# Substitutions in a minibinder against a RusA family endodeoxyribonuclease

The target is a RusA family crossover junction endodeoxyribonuclease from Pseudomonadota.

Target sequence: MIILPHPVSANRYWRTFRNRTVRSAEANQYRKDAQFAFLLAKGQKHAGPVRVSIQFHPRTNKDGSASKMRLDIDNVIKVALDALNGLAYEDDKQIVAVSAELAGPVPHGGLTVTVEAA

Starting binder sequence: QILEKIREAFAQLSPEEQRDFIHWVRERMRRGRGAGDEDGDFEISEEDLEDFPHAPRFLKGFSPEEIALFRKYMRNFLRILLQ

All structures and outcomes here come from model predictions rather than experiments.

## F10P

What happens when proline replaces Phe10 in the binder's first helix? Predicted affinity falls sharply. Phe10 rests against target Leu40, whereas the variant cannot be placed on the target with confidence. Proline lacks a backbone NH and probably disrupts the helix. The starting design remains the baseline.

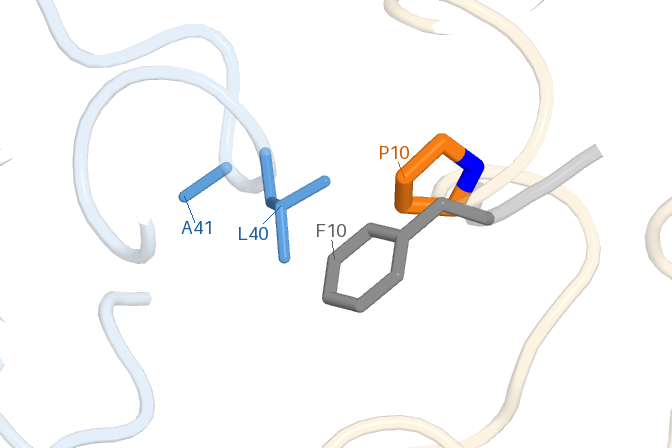
F10P near target Leu40 and Ala41, with the old side chain in gray, the new one in orange and target residues in blue. Each close-up shows one of several predicted models, with close polar atoms joined by dashes; the description keeps to bonds found in a majority of the models.

## R7Q

How does glutamine compare with arginine at binder position 7? Predicted affinity is much higher. Gln7 keeps the hydrogen bond to the target's Leu39 backbone and the contact with Lys42, while its packing shifts from Leu39 to Leu40. Removing a positive charge beside Lys42 may help, even though binder Glu4 loses its salt bridge to that lysine. R7Q enters the baseline.

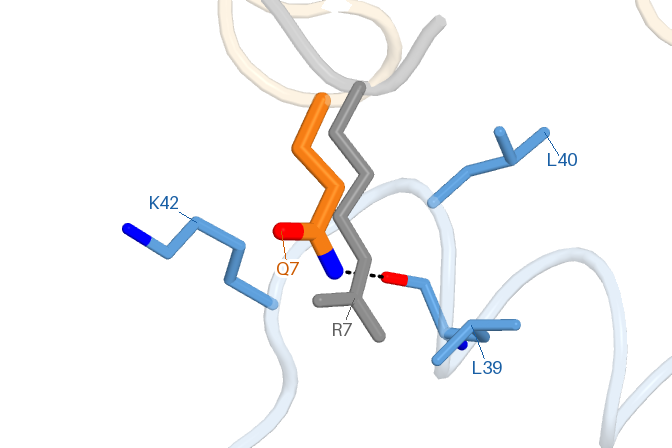
R7Q with target Leu39, Leu40 and Lys42.

## R19H

What does histidine do at position 19, in the binder's second helix? The substitution is predicted to be neutral. Arg19 lies against target Ile3 and Val106 and hydrogen-bonds to Thr112 and the backbones of Leu4 and Leu111. His19 gives up the backbone bonds but adds packing on His57, Gly110 and Leu111, which may compensate. Arg19 stays.

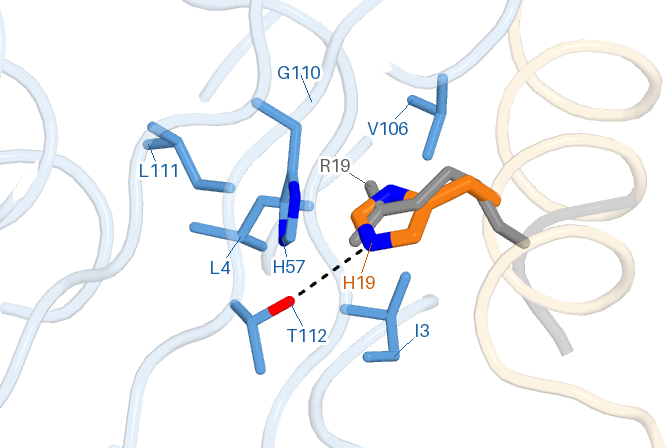
R19H with target Ile3, Leu4, His57, Val106, Gly110, Leu111 and Thr112.

## R26V

What follows from shortening binder Arg26 to valine? Predicted affinity is about the same. Valine still touches target Pro5 and Asp33 but cannot form arginine's salt bridge to Asp33. Binder Arg30, one helical turn away, takes up that pairing, perhaps offsetting the loss. The baseline is unchanged.

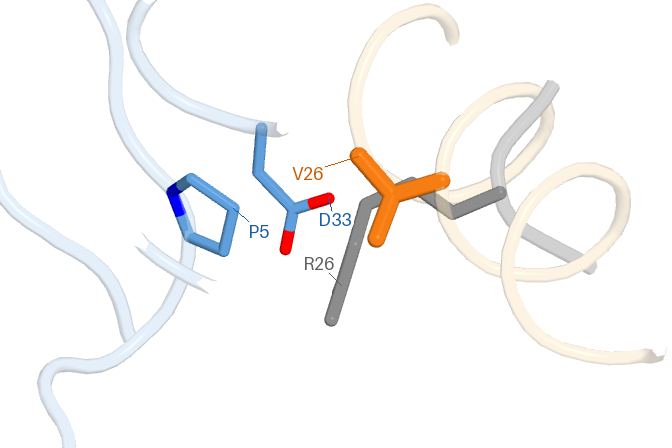
R26V with target Pro5 and Asp33.

## R19N

How does asparagine fare at binder position 19? Predicted affinity falls. Asn19 touches target Val106 and bonds to the Gly109 backbone, but loses arginine's contact with Ile3 and its hydrogen bonds to Leu4, Leu111 and Thr112. It seems too short to span this site and is not kept.

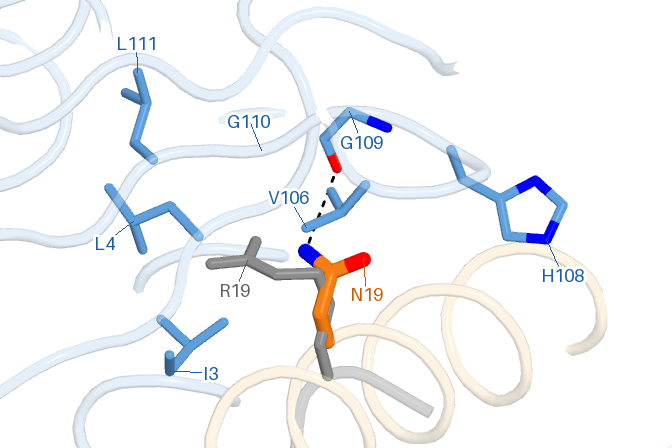
R19N with target Ile3, Leu4, Val106, Gly109 and Leu111.

## R26L+M29F

What comes of placing leucine at 26 and phenylalanine at 29 in the binder's second helix? The pair is predicted to be beneficial. Leu26 trades arginine's Pro5 contact for target Phe36 and still touches Asp33, whose salt bridge passes to binder Arg30. Met29 only grazes target Gln29, and Phe29 has no lasting contact with the target. Neither substitution is tested alone, so the credit cannot be divided. Both join the baseline.

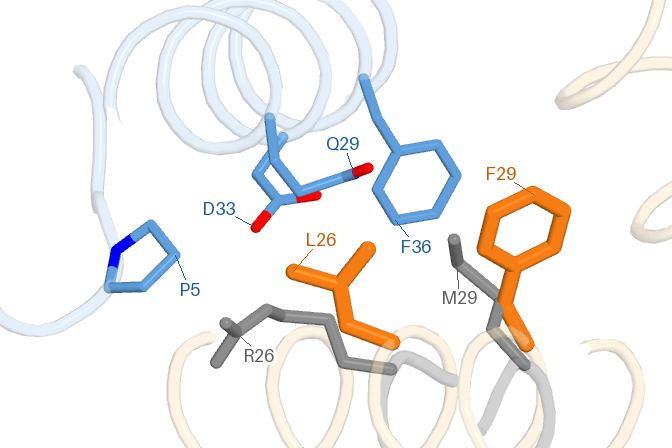
R26L+M29F with target Pro5, Gln29, Asp33 and Phe36.

## F10R+R19L

What if the binder takes arginine at 10 and leucine at 19? Predicted affinity is far lower. Arg10 still contacts target Leu40 and bonds to its backbone, but puts a charge on a nonpolar patch. Leu19 packs into its site without any of arginine's hydrogen bonds, which in this baseline include one to target His57. Either change could be responsible, and neither is kept.

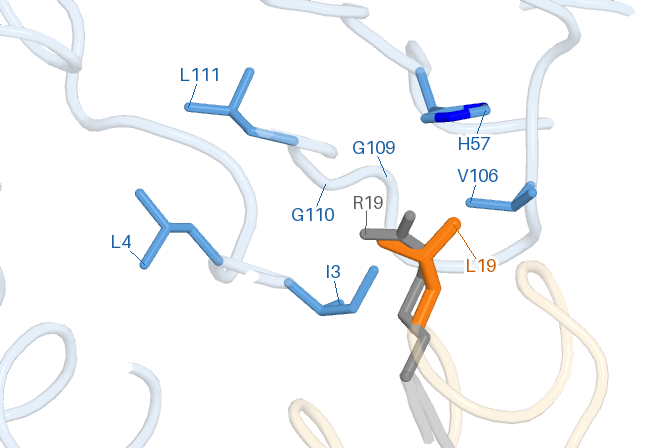
R19L, from the F10R+R19L variant, with target Ile3, Leu4, His57, Val106 and Leu111.

## Q18K

Does a positive charge at binder position 18 matter? Predicted affinity barely moves. Glutamine and lysine both lie against target Ile3, probably through their methylene groups, so the chemistry of the tip may count for little. Gln18 remains.

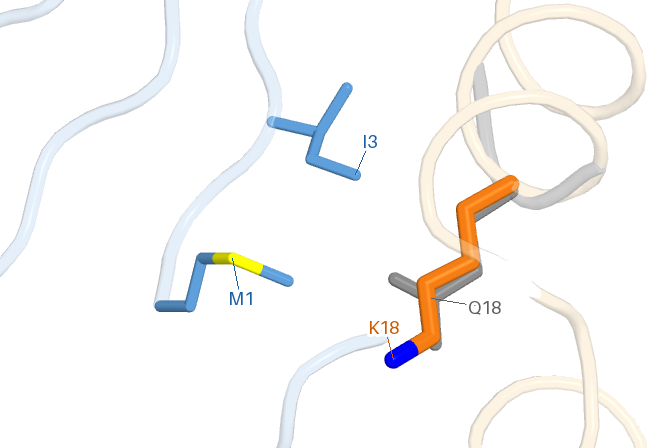
Q18K with target Met1 and Ile3.

## I6T

What is the effect of threonine in place of Ile6 in the binder's first helix? It is predicted to be deleterious. Both residues only brush target Leu40, so the contacts do not explain the result. Isoleucine may support the binder's own packing, and it is retained.

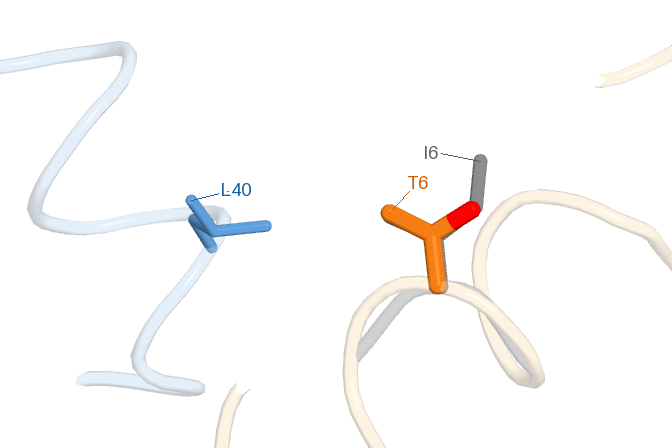
I6T with target Leu40.

## I6R

How does arginine behave at the same position? Predicted affinity falls steeply. Arg6, like Ile6, hardly reaches target Leu40, but binder Met74 loses its contact with target Phe36. This distant effect suggests that a long, charged side chain disturbs the arrangement of the binder's helices. The baseline keeps Ile6.

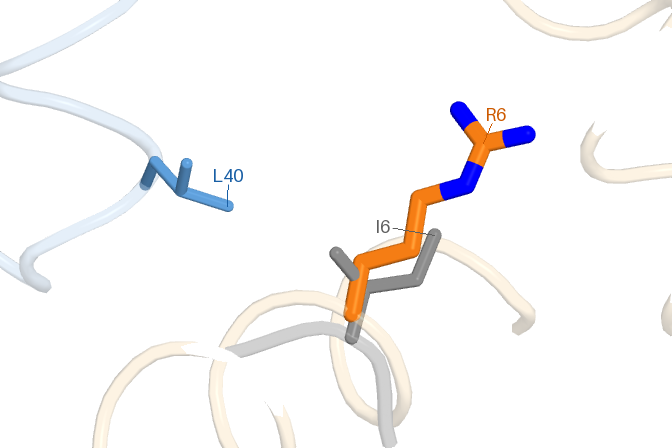
I6R with target Leu40.

## L82Y

What does tyrosine do in place of Leu82, in the binder's fifth helix? Predicted affinity rises. Leu82 touches target Lys32 and Gln35. Tyr82 lies along Gln29, Lys32 and Asp33 and hydrogen-bonds to both the side chain and the backbone of Asp33. A ring with a polar tip appears well suited to this charged stretch of helix. L82Y is carried forward.

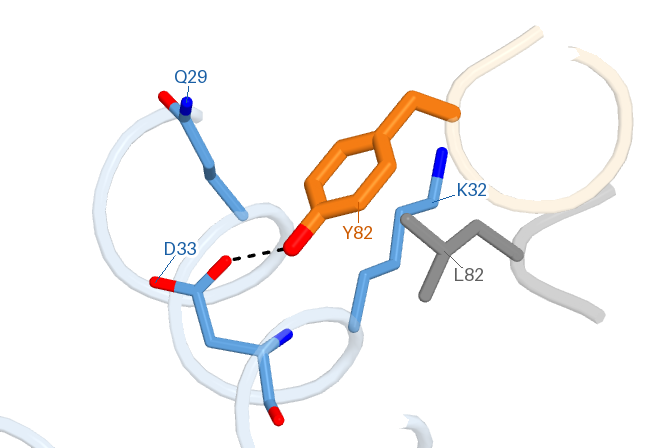
L82Y with target Gln29, Lys32 and Asp33, the old binder laid onto the new pose.

## R19H with Leu26, Phe29 and Tyr82

How does His19 compare with Arg19 in the updated binder? This time predicted affinity is lower. Histidine makes the same contacts as before, including the bond to target Thr112, but the arginine it replaces now bonds to His57 as well as the Leu4 and Leu111 backbones. There may simply be more to lose, a reminder that a substitution's effect depends on its background. Arg19 stays.

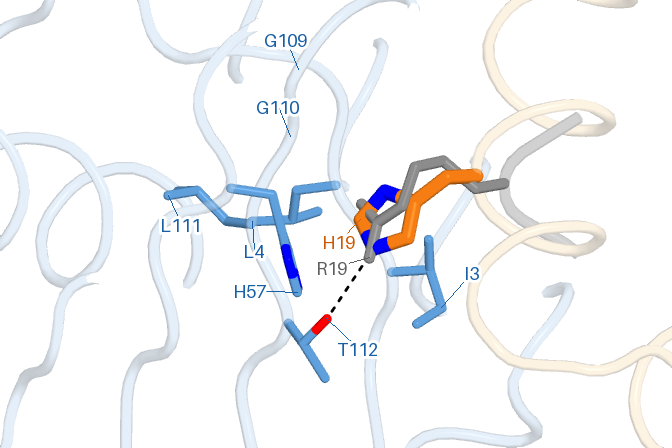
R19H with target Ile3, Leu4, His57, Gly110, Leu111 and Thr112.

## Y73F

What happens when binder Tyr73 loses its hydroxyl? The change is predicted to be neutral. Either ring makes only glancing contact with target Leu39, and the hydroxyl has no evident partner on the target. The baseline retains tyrosine.

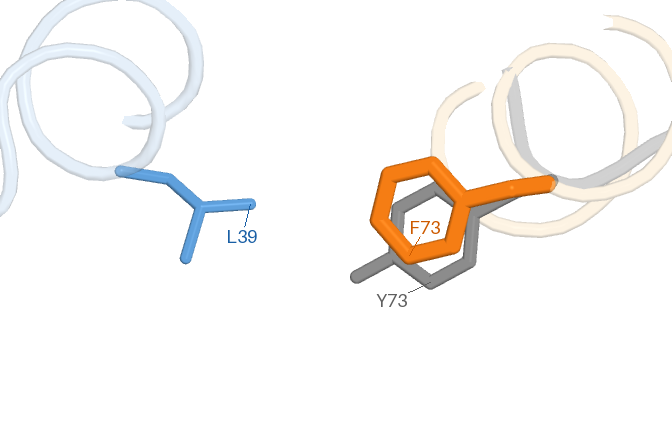
Y73F with target Leu39.

## L26E

How does glutamate fare at binder position 26? Predicted affinity falls. Leu26 packs against target Asp33 and Phe36, whereas Glu26 touches Pro5 and brings its negative charge close to Asp33. Repulsion is a likely cause, and binder Tyr82 also loses its bond to the Asp33 backbone. Leu26 is kept.

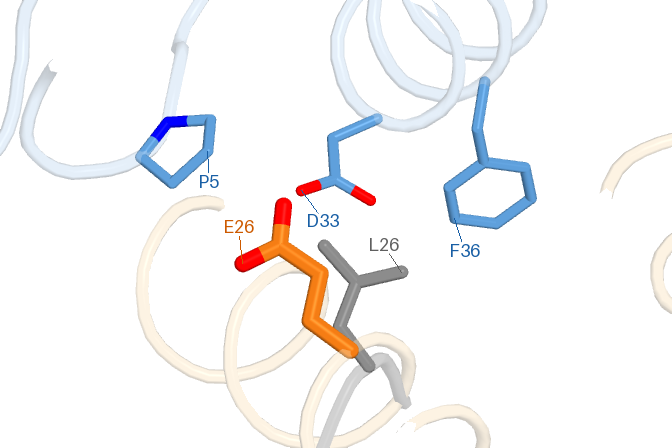
L26E with target Pro5, Asp33 and Phe36.

## Y82F

What about removing the hydroxyl from binder Tyr82? This is predicted to be deleterious. Phe82 still lies against target Gln29 and Lys32 but loses all contact with Asp33, hydrogen bonds included. Since the two residues differ only in the hydroxyl, that group probably supplies part of tyrosine's advantage. Tyr82 remains.

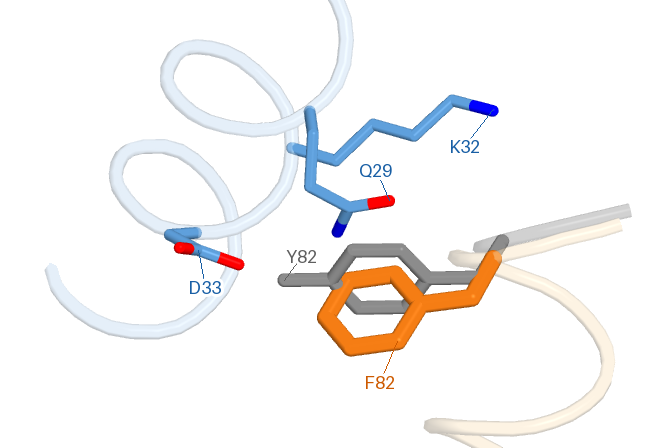
Y82F with target Gln29, Lys32 and Asp33.

## R19M+L78E

What results from methionine at 19 together with glutamate at 78 in the binder? Predicted affinity is lower. Met19 packs against target Ile3, His57, Val106 and Gly110 but replaces none of arginine's hydrogen bonds. Leu78 sits on target Phe36, while Glu78 makes no consistent contact with the target. The two losses cannot be separated, and the baseline stands.

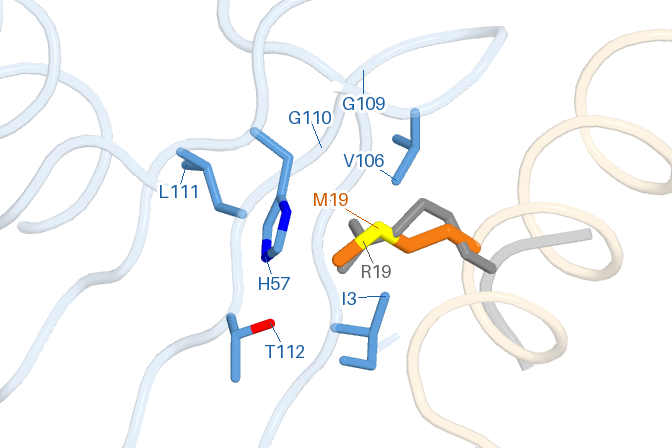
R19M, from the R19M+L78E variant, with target Ile3, His57, Val106, Gly110, Leu111 and Thr112.

## L81Q

How does glutamine compare with Leu81 in the binder's fifth helix? Predicted affinity falls. Leucine packs against target Lys32, Gln35 and Phe36, whereas glutamine only hydrogen-bonds to Gln35. Binder Leu26 and Leu78 also lose contact with Phe36, suggesting that the nonpolar cluster around this ring loosens. Leu81 stays.

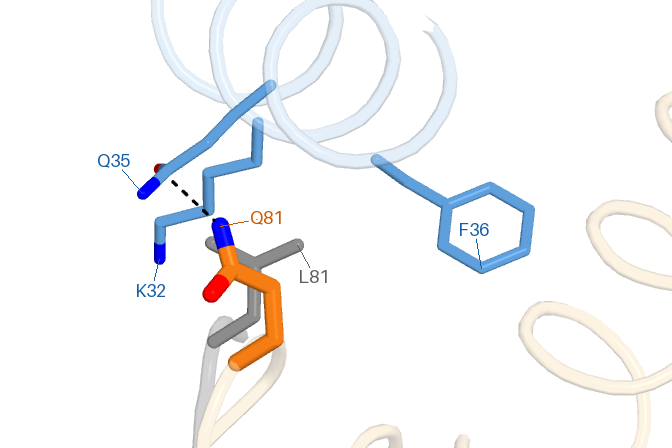
L81Q with target Lys32, Gln35 and Phe36.

## Y73V

What does valine do at binder position 73? It is predicted to be deleterious. Tyrosine's light touch on target Leu39 disappears, as does binder Leu3's packing on that residue. Since phenylalanine is tolerated here, a bulky ring may help hold the neighboring side chains in place. Tyr73 is retained.

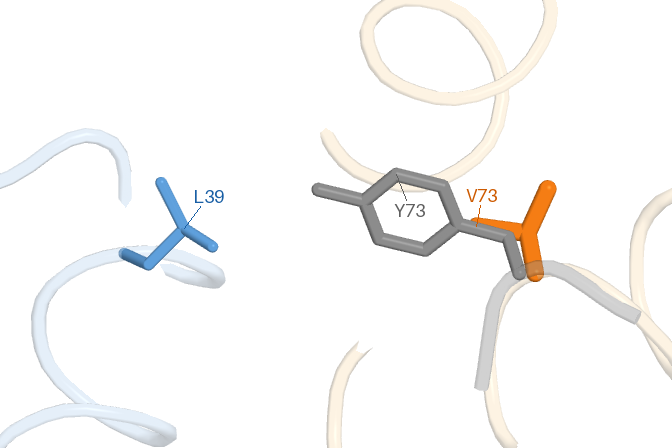
Y73V with target Leu39.

## I6F

How does phenylalanine perform at binder position 6? Predicted affinity is lower. Phe6 packs against target Leu40, which Ile6 only skims, so the contacts do not account for the drop. Taken with the threonine and arginine variants, this suggests that isoleucine's particular shape suits the binder's own fold. Ile6 stays.

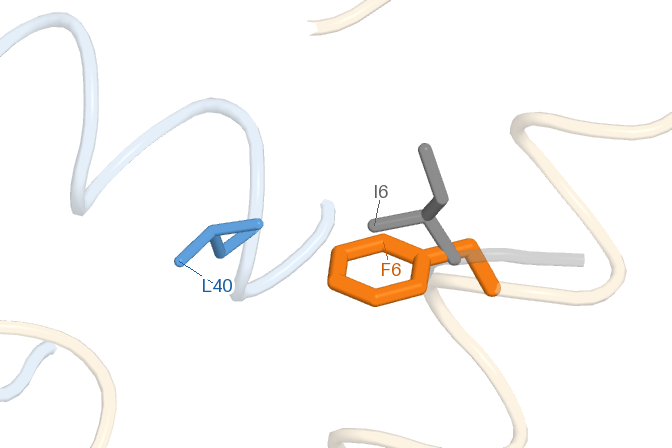
I6F with target Leu40.

## The resulting design

The best design carries R7Q+R26L+M29F+L82Y. Its predicted affinity is much higher than that of the starting binder, and its interface is modelled with confidence.

Final binder sequence: QILEKIQEAFAQLSPEEQRDFIHWVLERFRRGRGAGDEDGDFEISEEDLEDFPHAPRFLKGFSPEEIALFRKYMRNFLRILYQ

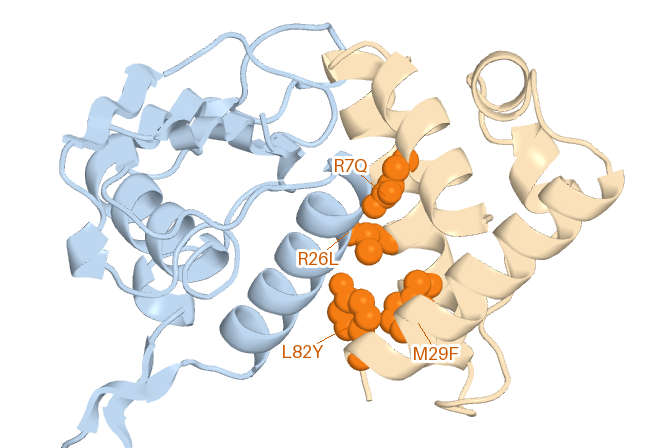
The whole final complex, with the target in pale blue, the binder in pale orange and side chains that differ from the start as orange spheres.

## What this target wants from a binder

The predictions favor nonpolar cover for the target helix bearing Phe36, Leu39 and Leu40. Binder Val25, Leu26, Met74, Phe77, Leu78 and Leu81 surround Phe36, while Leu3 meets Leu39, and Phe10 and Phe21 meet Leu40. Beside target Lys42, neutral Gln7 is strongly preferred to arginine.

At target Asp33, the predictions favor polar partners: the hydroxyl of binder Tyr82 and the positive charge of Arg30. With Arg30 supplying the salt bridge, position 26 can be nonpolar. At the target's strands, binder Arg19 is the preferred choice among those tried, probably because it is long enough to pack on Ile3 and Val106 while bonding to His57, Thr112 and the backbones of Leu4 and Leu111.

Binder position 18 accepts glutamine or lysine. Ile6 and an aromatic ring at 73 are favored despite their scant contact with the target. The predictions argue against proline at 10, a negative charge at 26 near target Asp33, and trading Leu81's packing for a hydrogen bond.